Shaping a nanobody against a zinc beta ribbon protein

The target is a recombinase zinc beta ribbon domain-containing protein found in metagenomes, and the sequence used here may be just one domain of it. The binder is a 117-residue nanobody, or VHH.

Target sequence: MKRATANQYLSKYILLRDSFPSDRDVVVCCTCGRLVSRFSNKSHAGHFIPKGMGGSSGVYYDERNCHAQGFSCNITLEGNRTEYWPFMEKKYGREVIEELRRKHRLPRRHSITEYGIMYREKYKELLKEFGLKR

Starting nanobody: EVQLVESGGGLVQPGGSLRLSCAASGGTSSTYATGWFRQAPGKEREFVAAIDWIDRNTAYADSVKGRFTISADNSKNTAYLQMNSLKPEDTAVYYCAKVWTAYSYDWGQGTLVTVSS

A model of the two together, with the target as the first chain:
């Protein structure tokens, strides 16, 4: 499976996971609170700890490291780190953040194909849970 | 910490209208959306509507689309829920919330809306 295809499945899963209750077509940007269509090209799965130097990271496909963001926060503000940190602390607490930092320095545990299949299946399961077709 | 105060609830006949207000005070920097939720007796709290403060994008539950309108006034730090064509099934305690994400809410105390003949 190509990296772009695996990343697309990750993004589909994260955006659906982070969709607004009772209106699963809408996500909330975790760093600014903007409402964005889950199907828009301006909604992204934004990484808390971005891809490191050398192109490998133990947390790139860790779902705790990925949350819905709008284009402005993810691209223009390069993840909007100032607001992402308080969000992560409120949602997960300091211990999980430190675990992600340690894991970030390690290689991925699985291949790109394994992660792509995993997130494809997670996305399908979540659609069923929410009673959605897409 | 941000405090939320709802107002505008009351008794209204079917087909009537009410406007709920959610005034925010206190706290510091606030990156969030504002939402309205409701809880009828014996039911779980359900989403009604949400609006962001930046682009004014909105979301509505299917059960209220076309009847309810959410808006916001930045100068007053207040969000509004205009409820038209009210039905008995709209009877609930209505809560406003600061929505940090789809999972993280800071709730107001609620205002009762009763739709009854």
């Amino acid at each position: 499976m190509k990296r772009a295809t695996a990343n697309q499945y990750l993004s589909k899963y994260i955006l659906l996971r982070d969709s607004f209750p009772s209106d699963r077509d809408v996500v909330v940007c975790c760093t600014c609170g903007r409402l964005v269509s889950r199907f828009s090209n301006k909604s992204h799965a934004g990484h808390f700890i971005p891809k490191g130097m050398g192109g490998s990271s133990g947390v790139y496909y860790d779902e705790r490291n990925c949350h819905a963001q709008g284009f402005s926060c993810n691209i223009t503000l390069e993840g909007n780190r100032t607001e992402y940190w308080p969000f992560m602390e409120k949602k997960y607490g300091r211990e999980v953040i430190e675990e992600l930092r340690r894991k970030h320095r390690l290689p991925r545990r699985h291949s790109i194909t394994e992660y792509g299949i995993m997130y494809r299946e997670k996305y399908k399961e979540l659609l069923k849970e929410f009673g959605l077709k897409r | 910490e941000v405090q939320l105060v709802e107002s505008g609830g009351g008794l209204v006949q079917p087909g009537g209208s009410l406007r709920l207000s959610c005034a925010a005070s206190g706290g510091t920097s606030s990156t969030y959306a504002t939402g309205w939720f409701r809880q009828a007796p014996g039911k779980e709290r359900e989403f009604v509507a949400a609006i962001d403060w930046i682009d004014r994008n909105t979301a509505y539950a299917d059960s209220v689309k076309g009847r309810f309108t959410i808006s916001a006034d930045n100068s007053k730090n207040t969000a509004y829920l205009q409820m038209n064509s009210l039905k008995p099934e709209d009877t609930a305690v209505y809560y406003c919330a600061k929505v940090w994400t789809a999972y993280s809410y800071d709730w107001g105390q609620g205002t009762l809306v009763t739709v009854s003949s």

The site has two main parts. One runs from target D18 to L35, mostly loops and short strands, and includes F20, V26, V28, C32 and R34. The other is a helical surface carrying E83, P86, F87, K90 and K91. The nanobody meets them with its three binding loops, CDR1, CDR2 and CDR3, and a little of its framework. Residues are numbered sequentially along each chain, not by an antibody scheme.

Nothing here is measured in a lab: every structure is modelled, and every effect is judged from a computed interface. Each mutant is built on the best design so far, called the template, and compared with it.

1. What happens with A102P in CDR3? In the starting nanobody, A102 rests against target S19 and F20. Result: The mutant is expected to be a much weaker binder, and the starting design remains the template. The model can no longer place the nanobody on the target with any confidence. Proline has no backbone NH and restricts the angles a chain can take, so it may force CDR3 out of the shape that fits here.

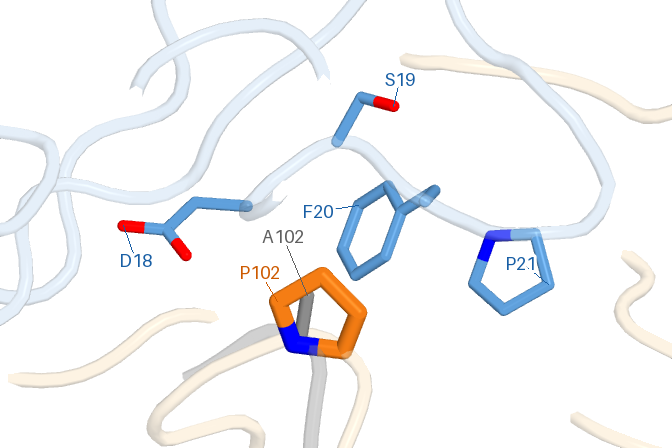
A102P beside target S19 and F20, with the old side chain in gray, the new one in orange and target residues in blue. Here and below, any dashes link polar atoms that lie close in one sampled model; the description keeps to bonds found in a majority of the models.

2. How do T101S and Y103D fare together? Both are in CDR3, where T101 lies against target F87, and Y103 hydrogen bonds to target D18 while packing against D18 and K91. Result: The pair outperforms the template in silico and is carried forward. S101 keeps the F87 contact, and D103 leaves D18 for a salt bridge with K91. Binder A102 now touches D18, and binder T31 gains a backbone hydrogen bond with target G33. An acid beside a lysine is a plausible source of the gain, but neither substitution is tested alone, so neither can take the credit.

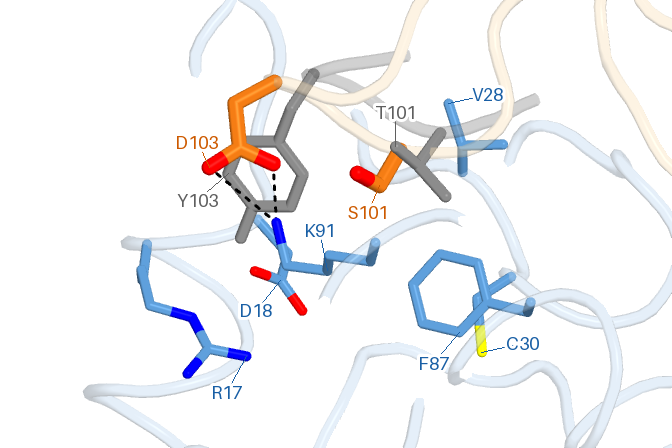
T101S and Y103D, with target D18, F87 and K91 among the residues shown.

3. What does I51K do in CDR2? I51 only grazes target L35. Result: This substitution is predicted to be very harmful and is discarded. No reliable binding arrangement emerges, and losing so faint a contact hardly explains that. In nanobodies this position usually points into the body of the domain, so a likely cause is that a charged lysine disturbs the hydrophobic support beneath CDR2.

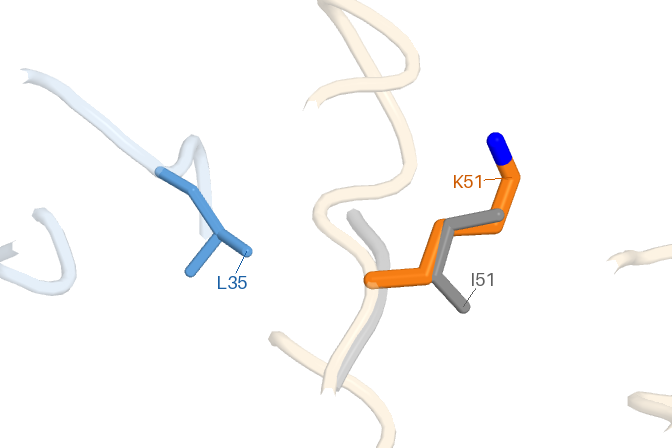
I51K near target L35, with the mutant laid onto the template's pose.

4. Next door, what is the effect of D52Y? Binder D52 sits against target R34 and hydrogen bonds to the backbone of L35. Result: The mutant underperforms badly in silico, so D52 stays. The model finds no convincing way to dock it. Aspartate is short and negatively charged, which suits a spot close to both a backbone and an arginine. Tyrosine probably cannot reproduce that hydrogen bond, and its ring may be too large for the space.

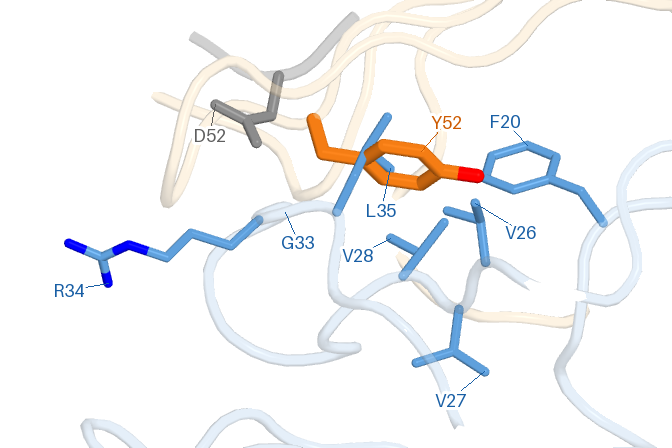
D52Y laid onto the template's pose, near target residues including V28, R34 and L35.

5. Back in CDR3, how does S104L compare? S104 makes only glancing contact with target F87 and K91. Result: The mutant is expected to be a stronger binder and becomes the template. L104 packs against F87, K90 and K91, and probably helps by covering the aromatic ring and the greasy stems of the lysines, which serine is too small to do. Other contacts shift too. Binder Y32 gains a backbone hydrogen bond with target C32 and binder V99 reaches target V28, while binder T31 loses its bond to G33 and binder A102 lets go of D18.

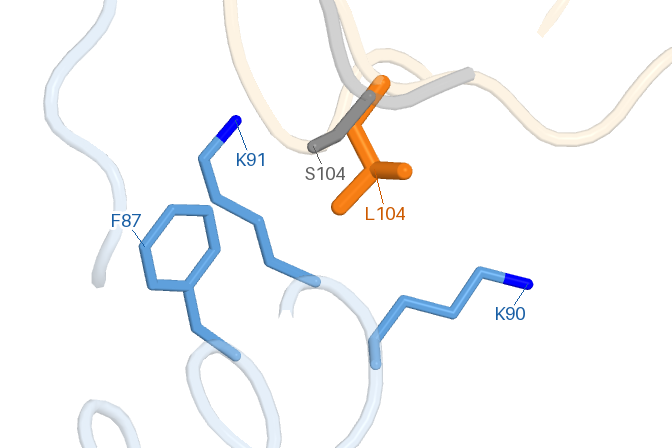
S104L with target F87, K90 and K91.

6. What comes of A59V? This CDR2 alanine touches target V26. Result: Valine is predicted to be helpful, and it joins the template. V59 has the same partner, V26, and elsewhere binder V99 loses touch with target F20. No new contact explains the gain, though the larger, branched side chain may fit more snugly against the hydrophobic V26.

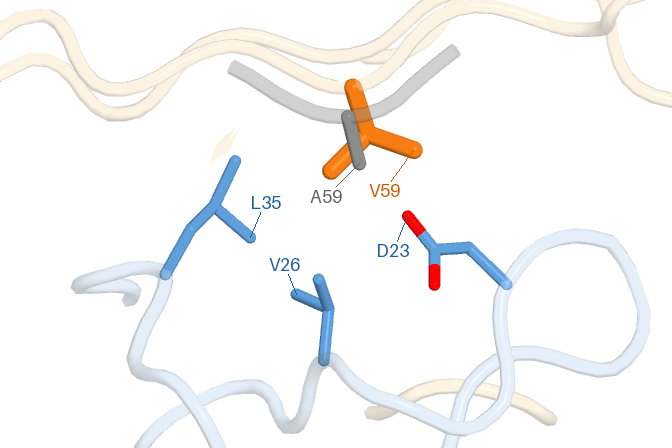
A59V with target D23, V26 and L35.

7. Does Y32F in CDR1 make a difference? Binder Y32 hydrogen bonds to target E83 and also makes a backbone-to-backbone bond with target C32. Result: The substitution is predicted to be harmless but no improvement, and the template is unchanged. F32 shows neither bond and only brushes target C32 and G33. These bonds apparently add little overall, perhaps because water can satisfy the same polar groups.

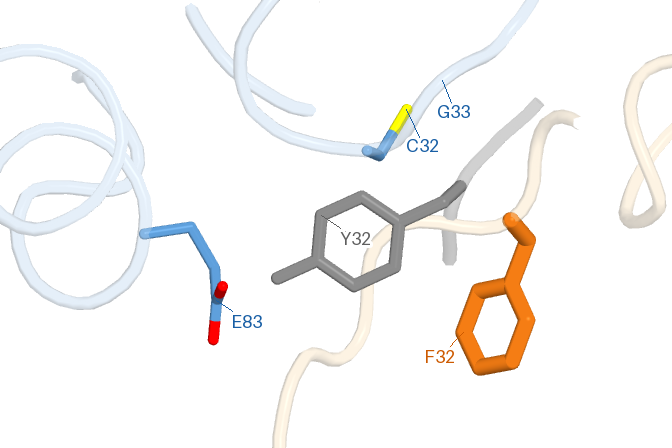
Y32F with target C32, G33 and E83.

8. What about I54T combined with Y105Q? In CDR2, I54 packs against target C32 and R34, while in CDR3, Y105 lightly touches target F20 and K90. Result: A much weaker binder is expected, and neither substitution is kept. T54 holds on to R34 but loses C32, and Q105 has no consistent partner on the target. Binder V99, W100 and S101 also lose their contacts with target V28, P86 and F87, respectively. New contacts from binder T31 to target E83 and from binder V59 to target D23 evidently do not compensate. Both substitutions shrink a largely hydrophobic side chain and make it more polar, which may loosen the loops, but their effects cannot be separated.

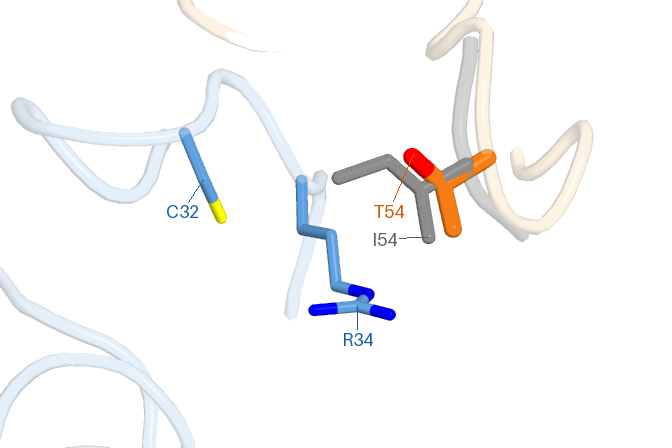
The I54T substitution with target C32 and R34.

9. How does the design respond to T31N? Binder T31, in CDR1, just skims the target's own T31, C32 and G33. Result: The mutant performs about the same in silico, so threonine stays. N31 makes no lasting contact with the target. The position seems to lie at the rim of the interface, where exchanging one small polar residue for another matters little.

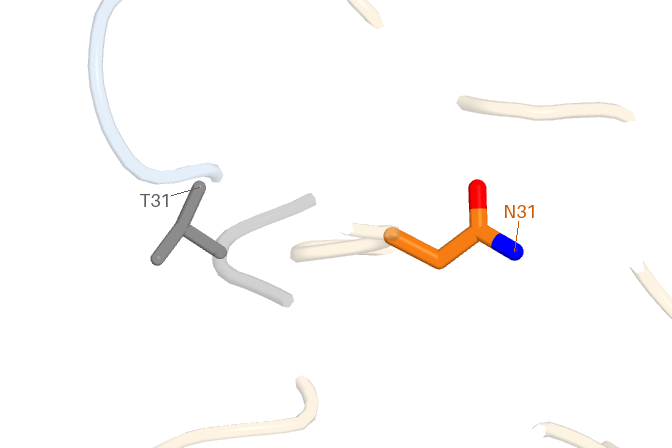
T31N, with the old binder laid onto the new pose and no target residue close enough to be drawn.

10. What does Y32L bring? The template still has binder Y32, with its hydrogen bonds to target E83 and the C32 backbone. Result: Predicted binding is essentially unchanged, and leucine is not adopted. L32 has only marginal contact with target C30, C32 and G33. Together with Y32F, this suggests that neither the hydroxyl nor the aromatic ring is essential.

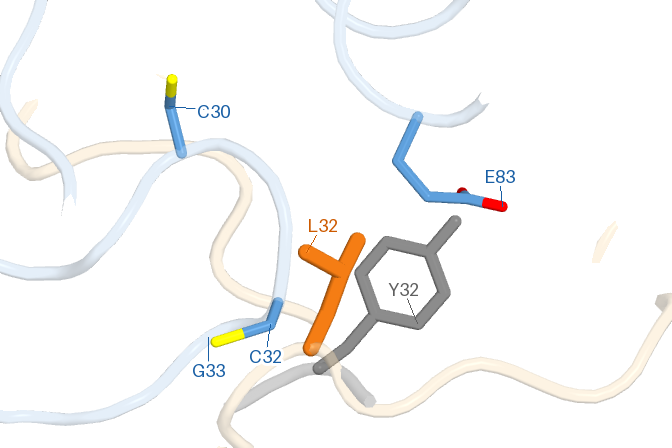
Y32L with target C30, C32, G33 and E83.

11. And Y32R? This puts a positive charge in place of the tyrosine that bonds to target E83 and C32. Result: The mutant is expected to bind about as well as the template, which keeps its tyrosine. R32 forms a salt bridge with E83, hydrogen bonds to the target backbone at C30 and E83, and packs against target T31 and C32. Binder A102, meanwhile, loses target S19. The richer set of contacts brings no gain, possibly because ordering a flexible arginine and stripping away its water costs as much as the contacts return.

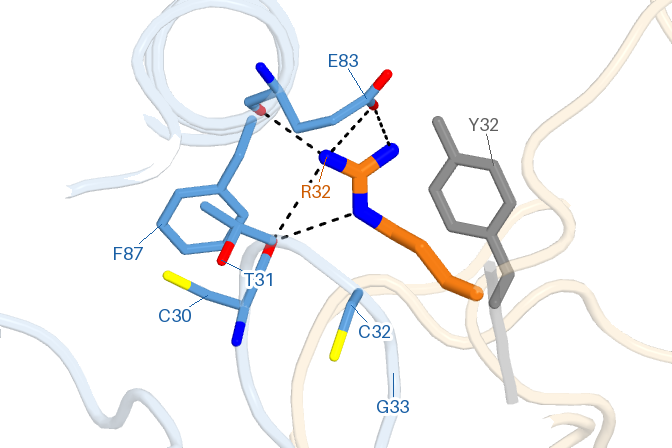
Y32R among target residues including C30, T31, C32 and E83.

12. What follows from A33H? Binder A33, in CDR1, lies against target G33. Result: Histidine is predicted to be harmful and is dropped. H33 touches more of the target, reaching V28 and L35 as well as G33, but binder V99 loses target V28 and binder A102 loses target S19. The bulky, polar ring probably crowds a spot that suits alanine and nudges CDR3 aside.

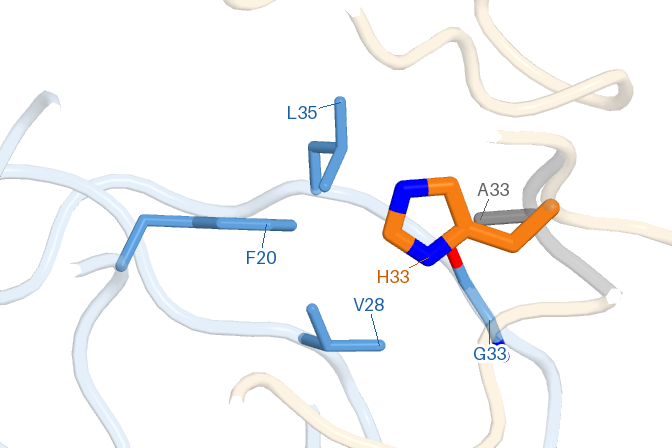
A33H with target F20, V28, G33 and L35.

13. How does V99I perform? Binder V99, near the start of CDR3, packs against target V28. Result: It is level with the template in silico, and valine is retained. I99 keeps V28 and also reaches target F20. There seems to be room for the extra carbon, but little reward for it.

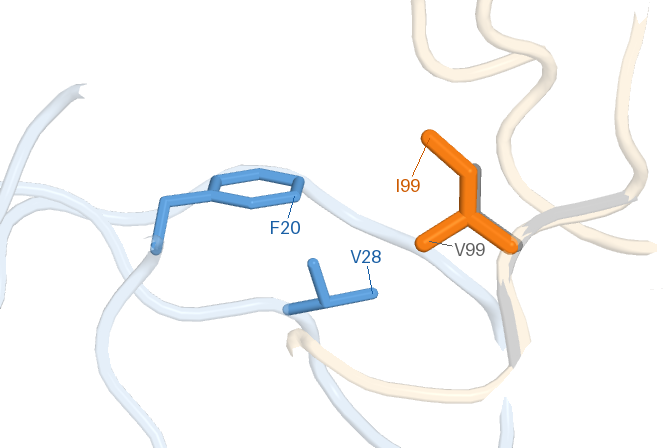
V99I with target F20 and V28.

14. What is the effect of I51V? Binder I51 is still only in faint contact with target L35. Result: The substitution is predicted to be neutral and is not carried forward. V51 grazes L35 just as isoleucine does. The contrast with I51K supports the idea that this position needs hydrophobic character for the nanobody's own structure, with some freedom in size.

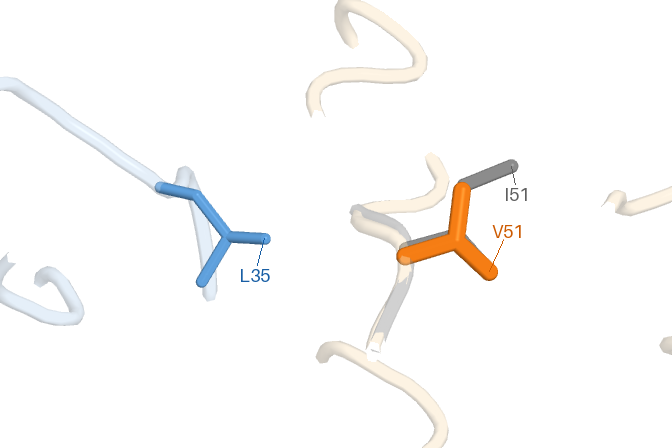
I51V near target L35.

15. What happens with N57F in CDR2? N57 hydrogen bonds to the backbone of target L35. Result: The mutant is expected to be a weaker binder, so the template keeps N57. F57 packs against target V26 and L35, but the hydrogen bond is gone. A phenyl ring cannot pair with a backbone polar group, and the added hydrophobic contact apparently does not make up for that.

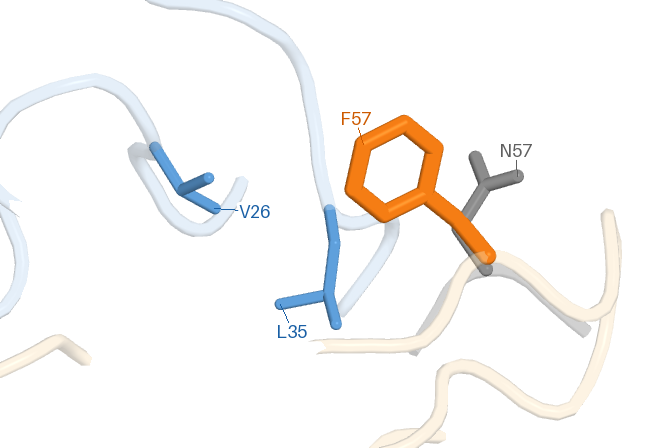
N57F with target V26 and L35.

The best design overall is the template from mutant 6, carrying A59V, T101S, Y103D and S104L. It far outperforms the starting nanobody in silico, and its interface is modelled with confidence.

Final nanobody: EVQLVESGGGLVQPGGSLRLSCAASGGTSSTYATGWFRQAPGKEREFVAAIDWIDRNTVYADSVKGRFTISADNSKNTAYLQMNSLKPEDTAVYYCAKVWSADLYDWGQGTLVTVSS

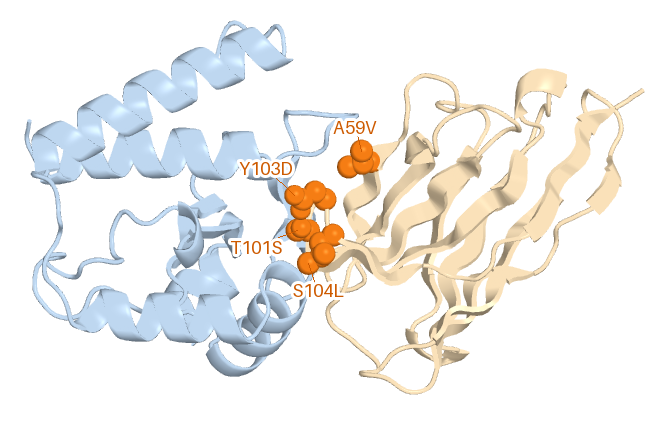
The final complex, with the target in pale blue, the binder in pale orange and the side chains that differ from the start as orange spheres.

What does this target want from a binder? On its helical surface, the predictions favor a hydrophobic side chain such as leucine at binder position 104, covering target F87, K90 and K91. Acids sit alongside it, with D103 paired to target K91 and D106 to target K90, while binder W100 and S101 also pack against F87. The support for D103 and S101 is joint, and W100 and D106 are never varied.

Along the target's strands, the predictions favor short polar residues, binder D52 and N57, that can hydrogen bond to the L35 backbone. Binder I54 and D55 lie against target R34, the latter forming a salt bridge. Compact hydrophobic residues suit the surface nearby: valine at 59 against target V26, valine or isoleucine at 99 against V28, and alanine at 33 against G33. Binder A102 and framework F47 cover target F20.

The predictions argue against proline at binder position 102, lysine at 51, bulky rings at 33, 52 or 57, and the I54T and Y105Q pair. Binder positions 31 and 32 tolerate the substitutions tried but gain nothing from them, so extra contacts alone are a poor guide to predicted binding.